The target is a DUF4410 domain-containing protein from Betaproteobacteria.

Target sequence: MFVAAAVFLTGCASVYVDTATKEVADADIKRPAIPLAATLVFDFQTNGAPNARATQLLKDQVTAQVQKTGIFEIAKGEAAGKAALLTITLNNVLITKDAAQQGFVTGLTFGLAGSAVTDGYICTVTYVPANGSSTVVATAKHAIHTTLGNASAPANAVKSASIEEGVRTMMRQIVANALRDLSTNPQLK

Starting minibinder sequence: QSKIEELREMMRDFLESFKKNPGNPPNFQQVLLEIIILLKESDDEDKEEIRRIADEFFEEFAELMKQ

Co-folded model of the target and the binder:
């Protein structure tokens, strides 16, 4: 029906990326003189359970982000067996009213106020050195807000051109923040 | 085709769960991610069907949120 095409053009859902988590300036990343060799494992989770389809959707972007930092050299083939382990876990969590009050998201109404839904994300990066030295960990948080119909834009959020662009922007920002924080840990070597 | 029907079932389950317990909604972003994935995996004809059912889902959810 021709009316259905007009409905698609009205944008029945709008996706916004929270602004509490900022882009990372390249100058803020602390790089070793020689990039650390590591095997990369990326896992996207939904409420703590692995989501293989989301992992596959996002793994190439995450791999490219890690390479671009210059902190690590991603080990492949036989070198992977001797390298350190870099694990990046991105967990999509349901933000309840109580979770929002615990400071997960910057004062935004939990996902059901008006016509907005908020999805939370926790990124954990873990570096396990090959030589048995202590594990190094960093975390970062992020949020995506989705409005339905003519709901007002949430405060402290930037509208995305599409659902996918919103997810990829969130991923770029959260992974960069976690990696930047990892890079500044004096035990990373 | 069977992946599109799985998406429909996911959306239906989401809406039914929301109706039963609006204060503790199911994971909305999982539906969004599946829409992205299927759009990328599908030919043009299936893309149009995916967009249509997604728009119906968003409209139906928006109506439920007004209550």
């Amino acid at each position: 029906m021709f009316v259905a095409a007009a409905v698609f053009l009205t944008g029945c859902a709008s996706v916004y990326v929270d602004t509490a988590t900022k882009e990372v300036a390249d100058a803020d990343i602390k790089r070793p003189a020689i990039p650390l060799a590591a095997t990369l494992v990326f896992d996207f989770q939904t409420n703590g359970a692995p989501n293989a389809r989301a992992t596959q959707l996002l793994k190439d972007q995450v791999t490219a982000q890690v390479q671009k930092t210059g902190i690590f050299e991603i080990a492949k083939g036989e070198a992977a067996g001797k390298a350190a382990l870099l694990t990046i876990t991105l967990n999509n969590v349901l933000i309840t009213k109580d979770a929002a009050q615990q400071g997960f998201v910057t004062g935004l109404t939990f996902g059901l106020a008006g016509s907005a839904v908020t999805d939370g994300y926790i990124c954990t990066v873990t570096y396990v050195p090959a030589n048995g030295s202590s594990t190094v960990v960093a975390t970062a948080k992020h949020a995506i807000h989705t409005t339905l119909g003519n709901a007002s834009a949430p405060a402290n959020a930037v509208k995305s051109a599409s659902i996918e662009e919103g997810v990829r922007t969130m991923m770029r920002q959260i992974v960069a923040n976690a990696l930047r924080d990892l890079s500044t840990n004096p035990q990373l070597k | 085709q069977s992946k599109i029907e799985e998406l429909r079932e996911m959306m239906r389950d989401f809406l039914e769960s929301f109706k039963k317990n609006p204060g503790n909604p199911p994971n909305f972003q999982q539906v969004l991610l599946e829409i992205i994935i299927l759009l990328k995996e599908s030919d043009d004809e299936d893309k149009e069907e995916i967009r249509r059912i997604a728009d119906e889902f968003f409209e139906e959810f928006a109506e439920l949120m007004k209550q």

The structures and changes in binding described here are all computed predictions, and none has been measured.

The first round makes Phe18Ile and Glu34Trp in the binder, and predicted affinity falls below that of the starting design. Position 18, in helix 1, has no steady target contact either way. Glu34, in helix 2, forms a salt bridge with the target's Arg53, whereas tryptophan merely lies against it, so the lost charge pairing is the likelier cause.

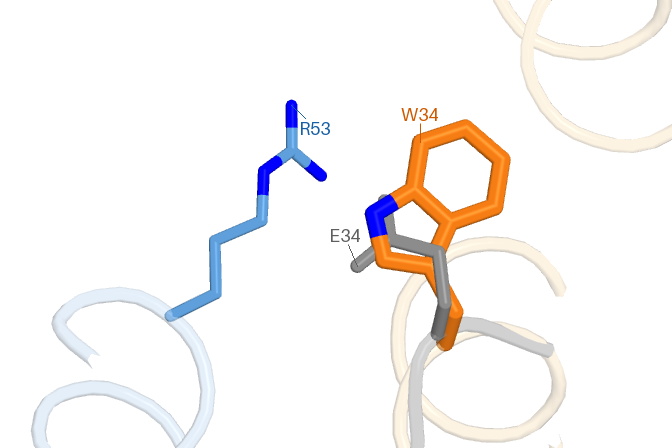
Glu34Trp beside Arg53, with the old side chain gray, the new one orange and target residues blue. Dashes in these pictures mark polar contacts in a single prediction; the text follows the consensus of the predictions, so the two can differ.

Were the binder to take on Phe28Trp and Glu34Ile, the predicted result would be a large loss of binding. The tryptophan, in helix 2, keeps the target's Val117 and Thr146 and reaches Leu148, but the binder's Phe58 loses the target's Ile163. Isoleucine also gives up the Arg53 salt bridge, and although the binder's Glu6 picks one up, it apparently cannot compensate.

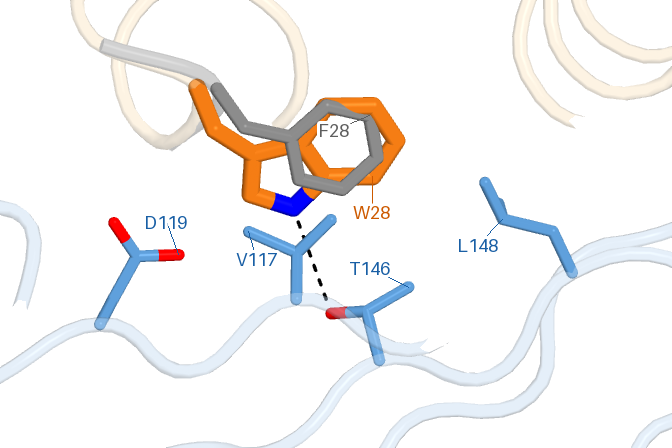
Phe28Trp with the target's Val117, Asp119, Thr146 and Leu148.

In this model, Phe18Tyr and Phe58Tyr leave binding about the same. Position 18 stays out of contact. In helix 3, Tyr58 still rests on the target's Ala13 and Leu148, trading Ile163 for Cys12, so either aromatic ring seems acceptable. The starting design remains the current lead.

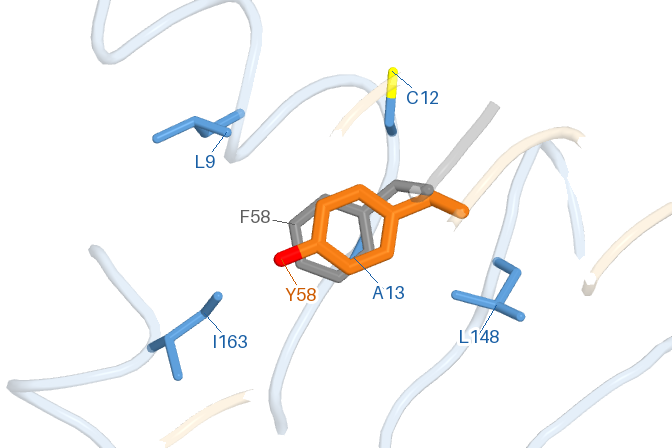
Phe58Tyr with the target's Cys12, Ala13, Leu148 and Ile163.

With Pro25Glu, Leu33Ser and Glu48Leu, predicted affinity drops far below the current lead's. Loop position 25 shifts from the target's Phe110 to Leu94, and position 48 makes no steady contact. I suspect helix 2 most: Leu33 sits against the target's hydrophobic Phe44 and Val167, while the small, polar serine only grazes Ala54.

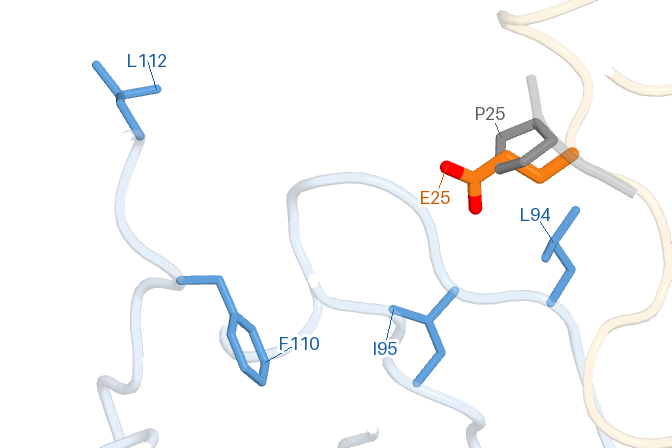
Pro25Glu with the target's Leu94 and Phe110.

Introducing Leu32Gln and Ala62Gly is expected to improve binding, and both are carried forward. Gln32, in helix 2, keeps leucine's contact with the target's Ile163, and its amide adds a hydrogen bond to Thr146. Gly62, in helix 3, has less contact with the target's Leu148 than alanine did. The hydrogen bond is a tempting explanation, but the changes come together.

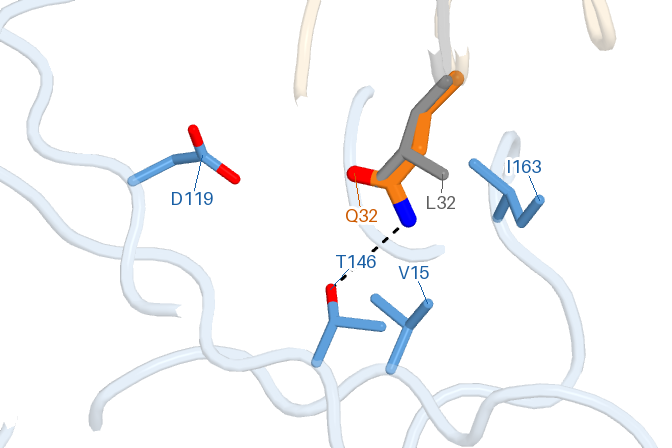
Leu32Gln with the target's Thr146 and Ile163.

Phe18Leu, Phe28Asn and Ile37Asp appear to leave the modelled binder far worse at binding. No reliable placement on the target emerges, so there are no new contacts to read. Phe28 had covered the target's Val117 and Thr146, and Ile37, in helix 2, its Arg53 and Leu57. Making both polar plausibly removes too much hydrophobic surface.

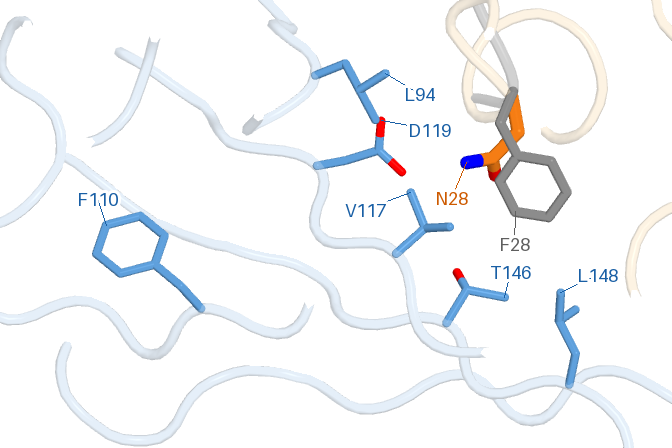
Phe28Asn with the target's Val117, Thr146 and Leu148.

After Pro26Gly, Gln29Met and Leu38Trp, predicted affinity is roughly level with the current lead's. In helix 2, Met29 keeps the target's Asn92 and Asp119 but exchanges glutamine's hydrogen bond to Tyr121 for contact with Ile144. Gly26 only brushes the target's Leu94, and position 38 stays at the fringe of Arg53. None is kept.

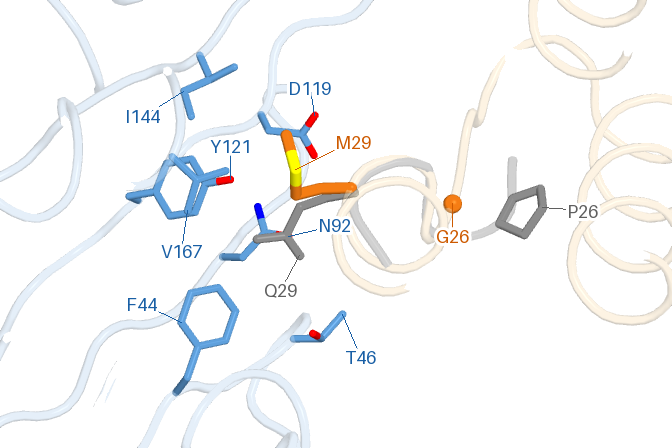
Gln29Met and Pro26Gly with the target's Asn92, Asp119, Tyr121 and Ile144.

Pairing Gln29Met with Phe61Val would bring no real change in computed binding. Methionine again loses the bond to the target's Tyr121, reaching Ile144 and Val167, while its backbone hydrogen-bonds to Asp119. In helix 3, Val61 keeps the target's Leu148 but lets go of Val117, suggesting that a smaller hydrophobic residue can serve.

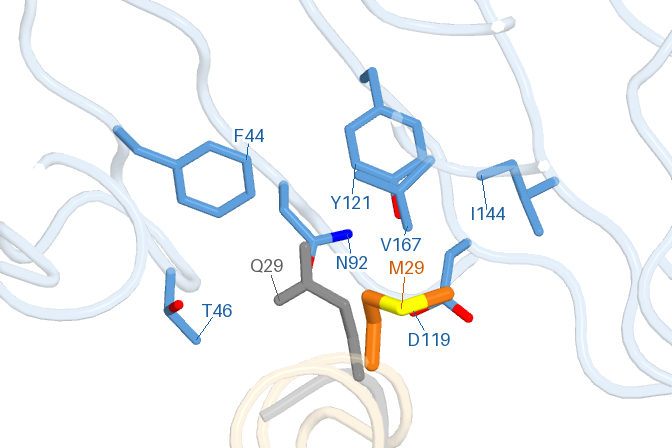
Gln29Met with the target's Asp119, Tyr121, Ile144 and Val167.

In the model, Pro26Val, Glu34Lys and Glu41Lys make binding much worse. Both helix 2 glutamates had salt bridges to the target's Arg53. Now Lys34 puts a positive charge beside it and Lys41 makes no steady contact, while Val26 scarcely meets the target's Leu94. Turning attraction into repulsion probably explains the loss.

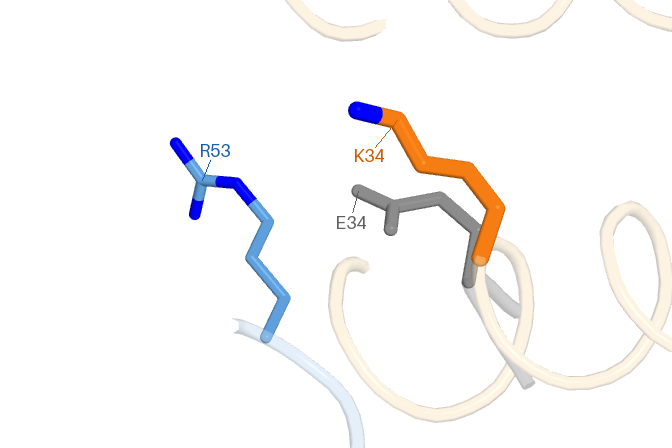
Glu34Lys beside the target's Arg53.

With Lys3Pro, Arg51Glu and Met65Arg, predicted affinity rises above the current lead's, and all three are kept. Pro3 removes a helix 1 positive charge near the target's Arg53. In helix 3, Glu51 lightly touches the target's Leu9, and Arg65 retains Val117 while trading packing on Gly111 and Ser115 for a hydrogen bond to the Ala116 backbone. Both the relieved repulsion and the new bond could contribute.

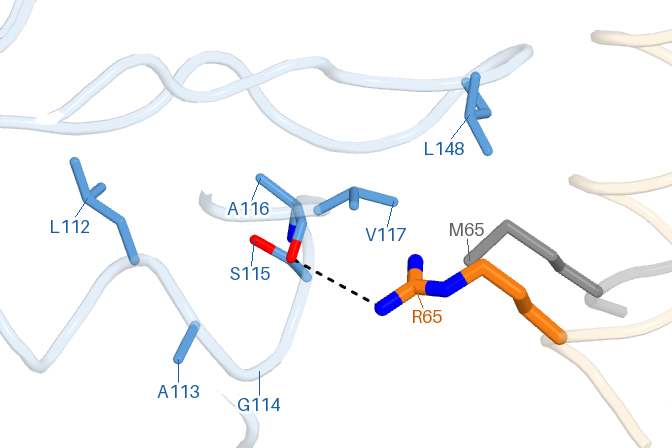
Met65Arg with the target's Ser115, Ala116 and Val117.

Were the binder to adopt Gln30Arg and Glu34Gln, we would expect a loss of binding. Arg30, in helix 2, gives up glutamine's contact with the target's Thr46. Gln34 is about glutamate's size but uncharged, and barely reaches the target's Arg53. That points again to charge, though the Thr46 contact may matter too.

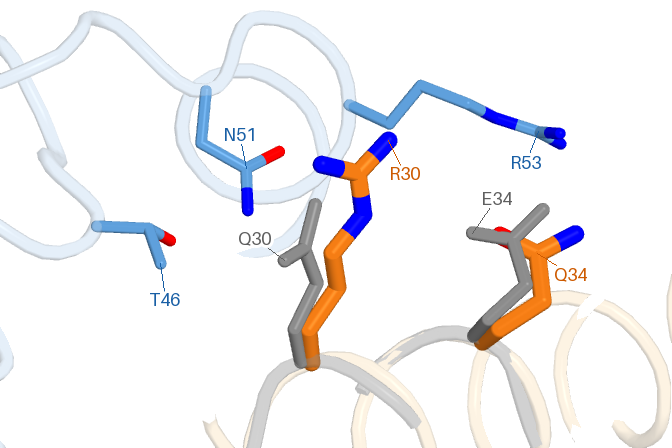
Gln30Arg and Glu34Gln with the target's Thr46, Asn51 and Arg53.

Gln29Met with Gln32Ala appears to leave modelled binding no better or worse. Met29 stays on the target's Asn92 and Asp119 without the Tyr121 bond, and Ala32 loses the hydrogen bond to Thr146 and most contact with Ile163. So I would be wary of crediting the Thr146 bond for the earlier gain.

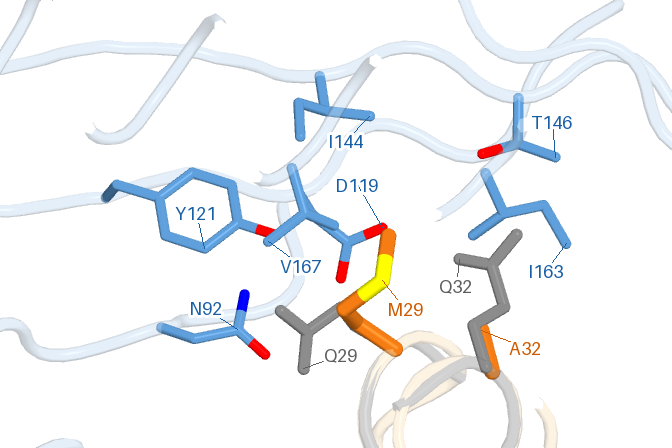
Gln29Met and Gln32Ala with the target's Asn92, Asp119, Thr146 and Ile163.

After Phe28Tyr, Ile37Gln and Gly62His, predicted affinity stands far below the current lead's. The binder finds no dependable position on the target. Polar groups replace or extend the hydrophobic side chains facing the target's Val117 and Leu57, and histidine adds bulk near Leu148. Any of these could be responsible.

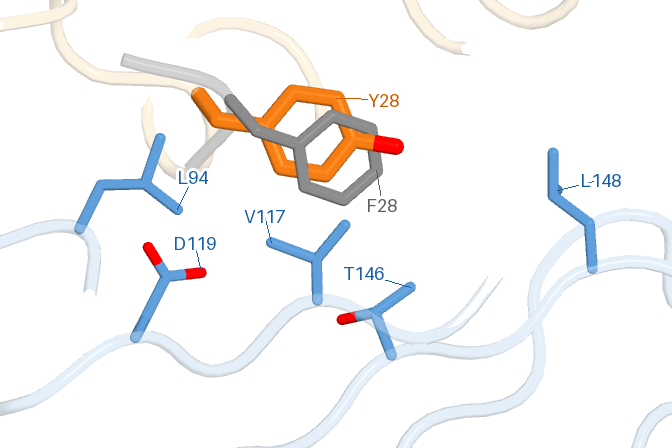
Phe28Tyr with the target's Val117, Thr146 and Leu148.

Making Ile36Ser, Leu38Ile and Leu39Ile would cost a great deal of predicted binding. The latter two are conservative and make little or no target contact. Ile36, in helix 2, lies against the target's Leu57, Ile163, Glu164 and Val167, whereas serine only skims Ile163 and Glu164. The binder's Leu33 and Phe58 also lose contacts, so Ile36 probably anchors the surrounding packing.

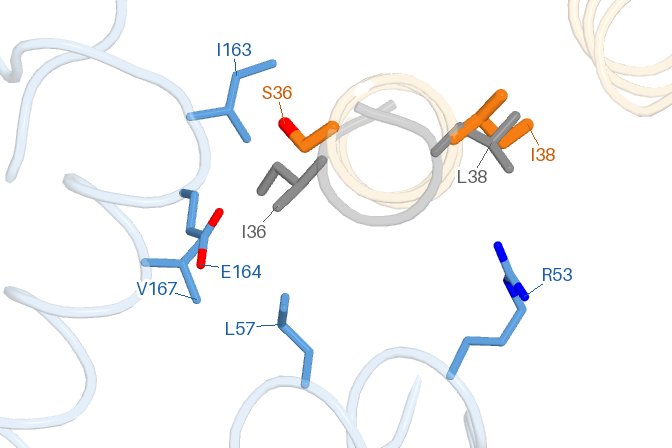
Ile36Ser and Leu38Ile with the target's Arg53, Leu57, Ile163, Glu164 and Val167.

In this model, Gln29Gly and Glu59Ala leave the binder better at binding, and both join the current lead. Gly29 sheds the side-chain contacts with the target's Asn92, Asp119 and Tyr121, but its backbone hydrogen-bonds to Asp119. Ala59, in helix 3, settles against the target's Cys12, which glutamate hardly touched, and the binder's Asn27 gains a bond to the target's Asn92 backbone. Smaller residues may allow a closer fit, though neither change is tested alone.

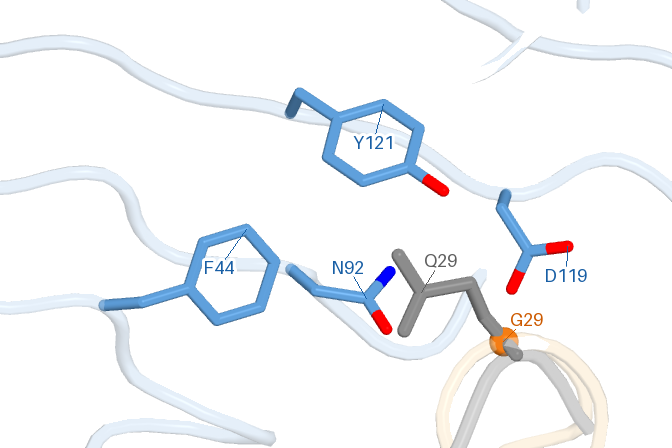
Gln29Gly with the target's Asn92, Asp119 and Tyr121.

With Asn27Leu, Glu41Leu and Arg65His, predicted affinity about matches the current lead's. In the loop, Leu27 replaces hydrogen bonds to the target's Asn47 and Asn92 with broader packing that extends to Val93 and Leu94. Leu41 loses its salt bridge to the target's Arg53, and His65 keeps Val117 but not the backbone bonds to Ser115 and Ala116. Either the packing compensates or those polar contacts contribute little.

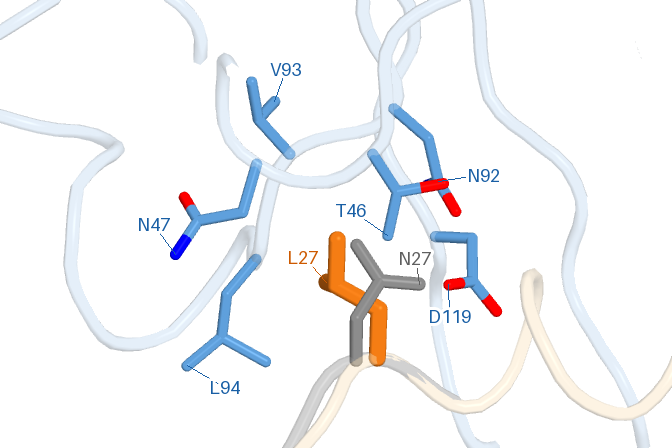
Asn27Leu with the target's Thr46, Asn47, Asn92, Val93 and Leu94.

Taking on Leu33Phe and Glu51Tyr would leave computed binding essentially unchanged. Phe33 keeps the target's Phe44 and Val167 and spreads to Ala54, Leu57, Leu58 and Tyr121, while Tyr51 loses glutamate's contact with Leu9. The pocket seems to accept a larger hydrophobic residue, but the pair brings no net gain.

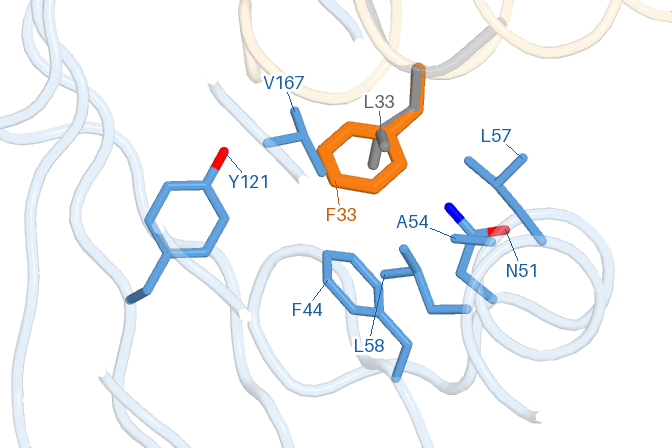
Leu33Phe with the target's Phe44, Ala54, Leu57, Leu58, Tyr121 and Val167.

Lys40Ser and Phe58Glu appear to leave the modelled binder far worse at binding. In helix 2, Ser40 loses lysine's packing on the target's Leu57 and its salt bridge to Glu164. Glu58 keeps the target's Ala13 and Leu148 but loses Thr10, Cys12 and Ile163, putting a charge on a largely nonpolar patch. Both probably hurt.

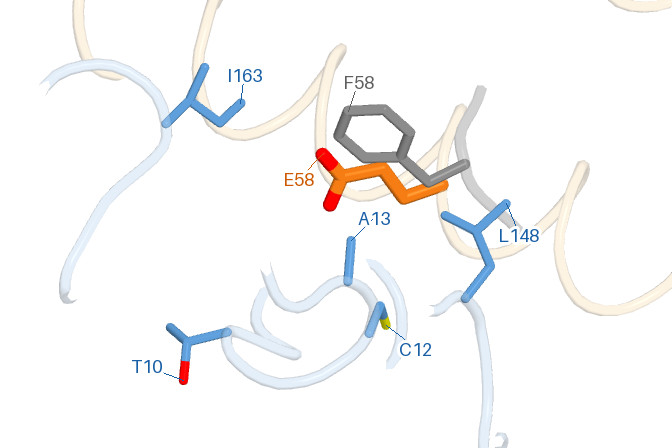
Phe58Glu with the target's Thr10, Cys12, Ala13, Leu148 and Ile163.

The best design carries Lys3Pro, Gln29Gly, Leu32Gln, Arg51Glu, Glu59Ala, Ala62Gly and Met65Arg. It is predicted to bind far better than the start, with a confidently modelled interface.

Final sequence: QSPIEELREMMRDFLESFKKNPGNPPNFGQVQLEIIILLKESDDEDKEEIERIADEFFAEFGELRKQ

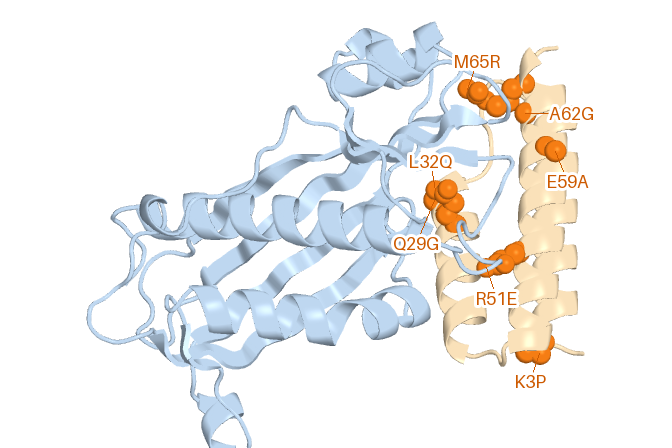
The final complex, with the target pale blue, the binder pale orange and side chains that differ from the start as orange spheres.

The predictions favor a hydrophobic face built from binder helices 2 and 3, though every inference rests on combined changes. That means phenylalanine at 28 over the target's Val117 and Thr146, leucine or phenylalanine at 33 against Phe44 and Val167, isoleucines at 36 and 37 around Leu57, and an aromatic ring at 58 on Ala13 and Leu148.

Around that face, they favor glutamate at binder position 34 for the target's Arg53, and probably lysine at 40 for Glu164. Small residues at 29, 59 and 62 accompany predicted gains, as do glutamine at 32 and arginine at 65, although their side-chain hydrogen bonds seem replaceable. The things to avoid are positive charge near the target's Arg53, and small polar or charged residues in place of the binder's hydrophobic anchors.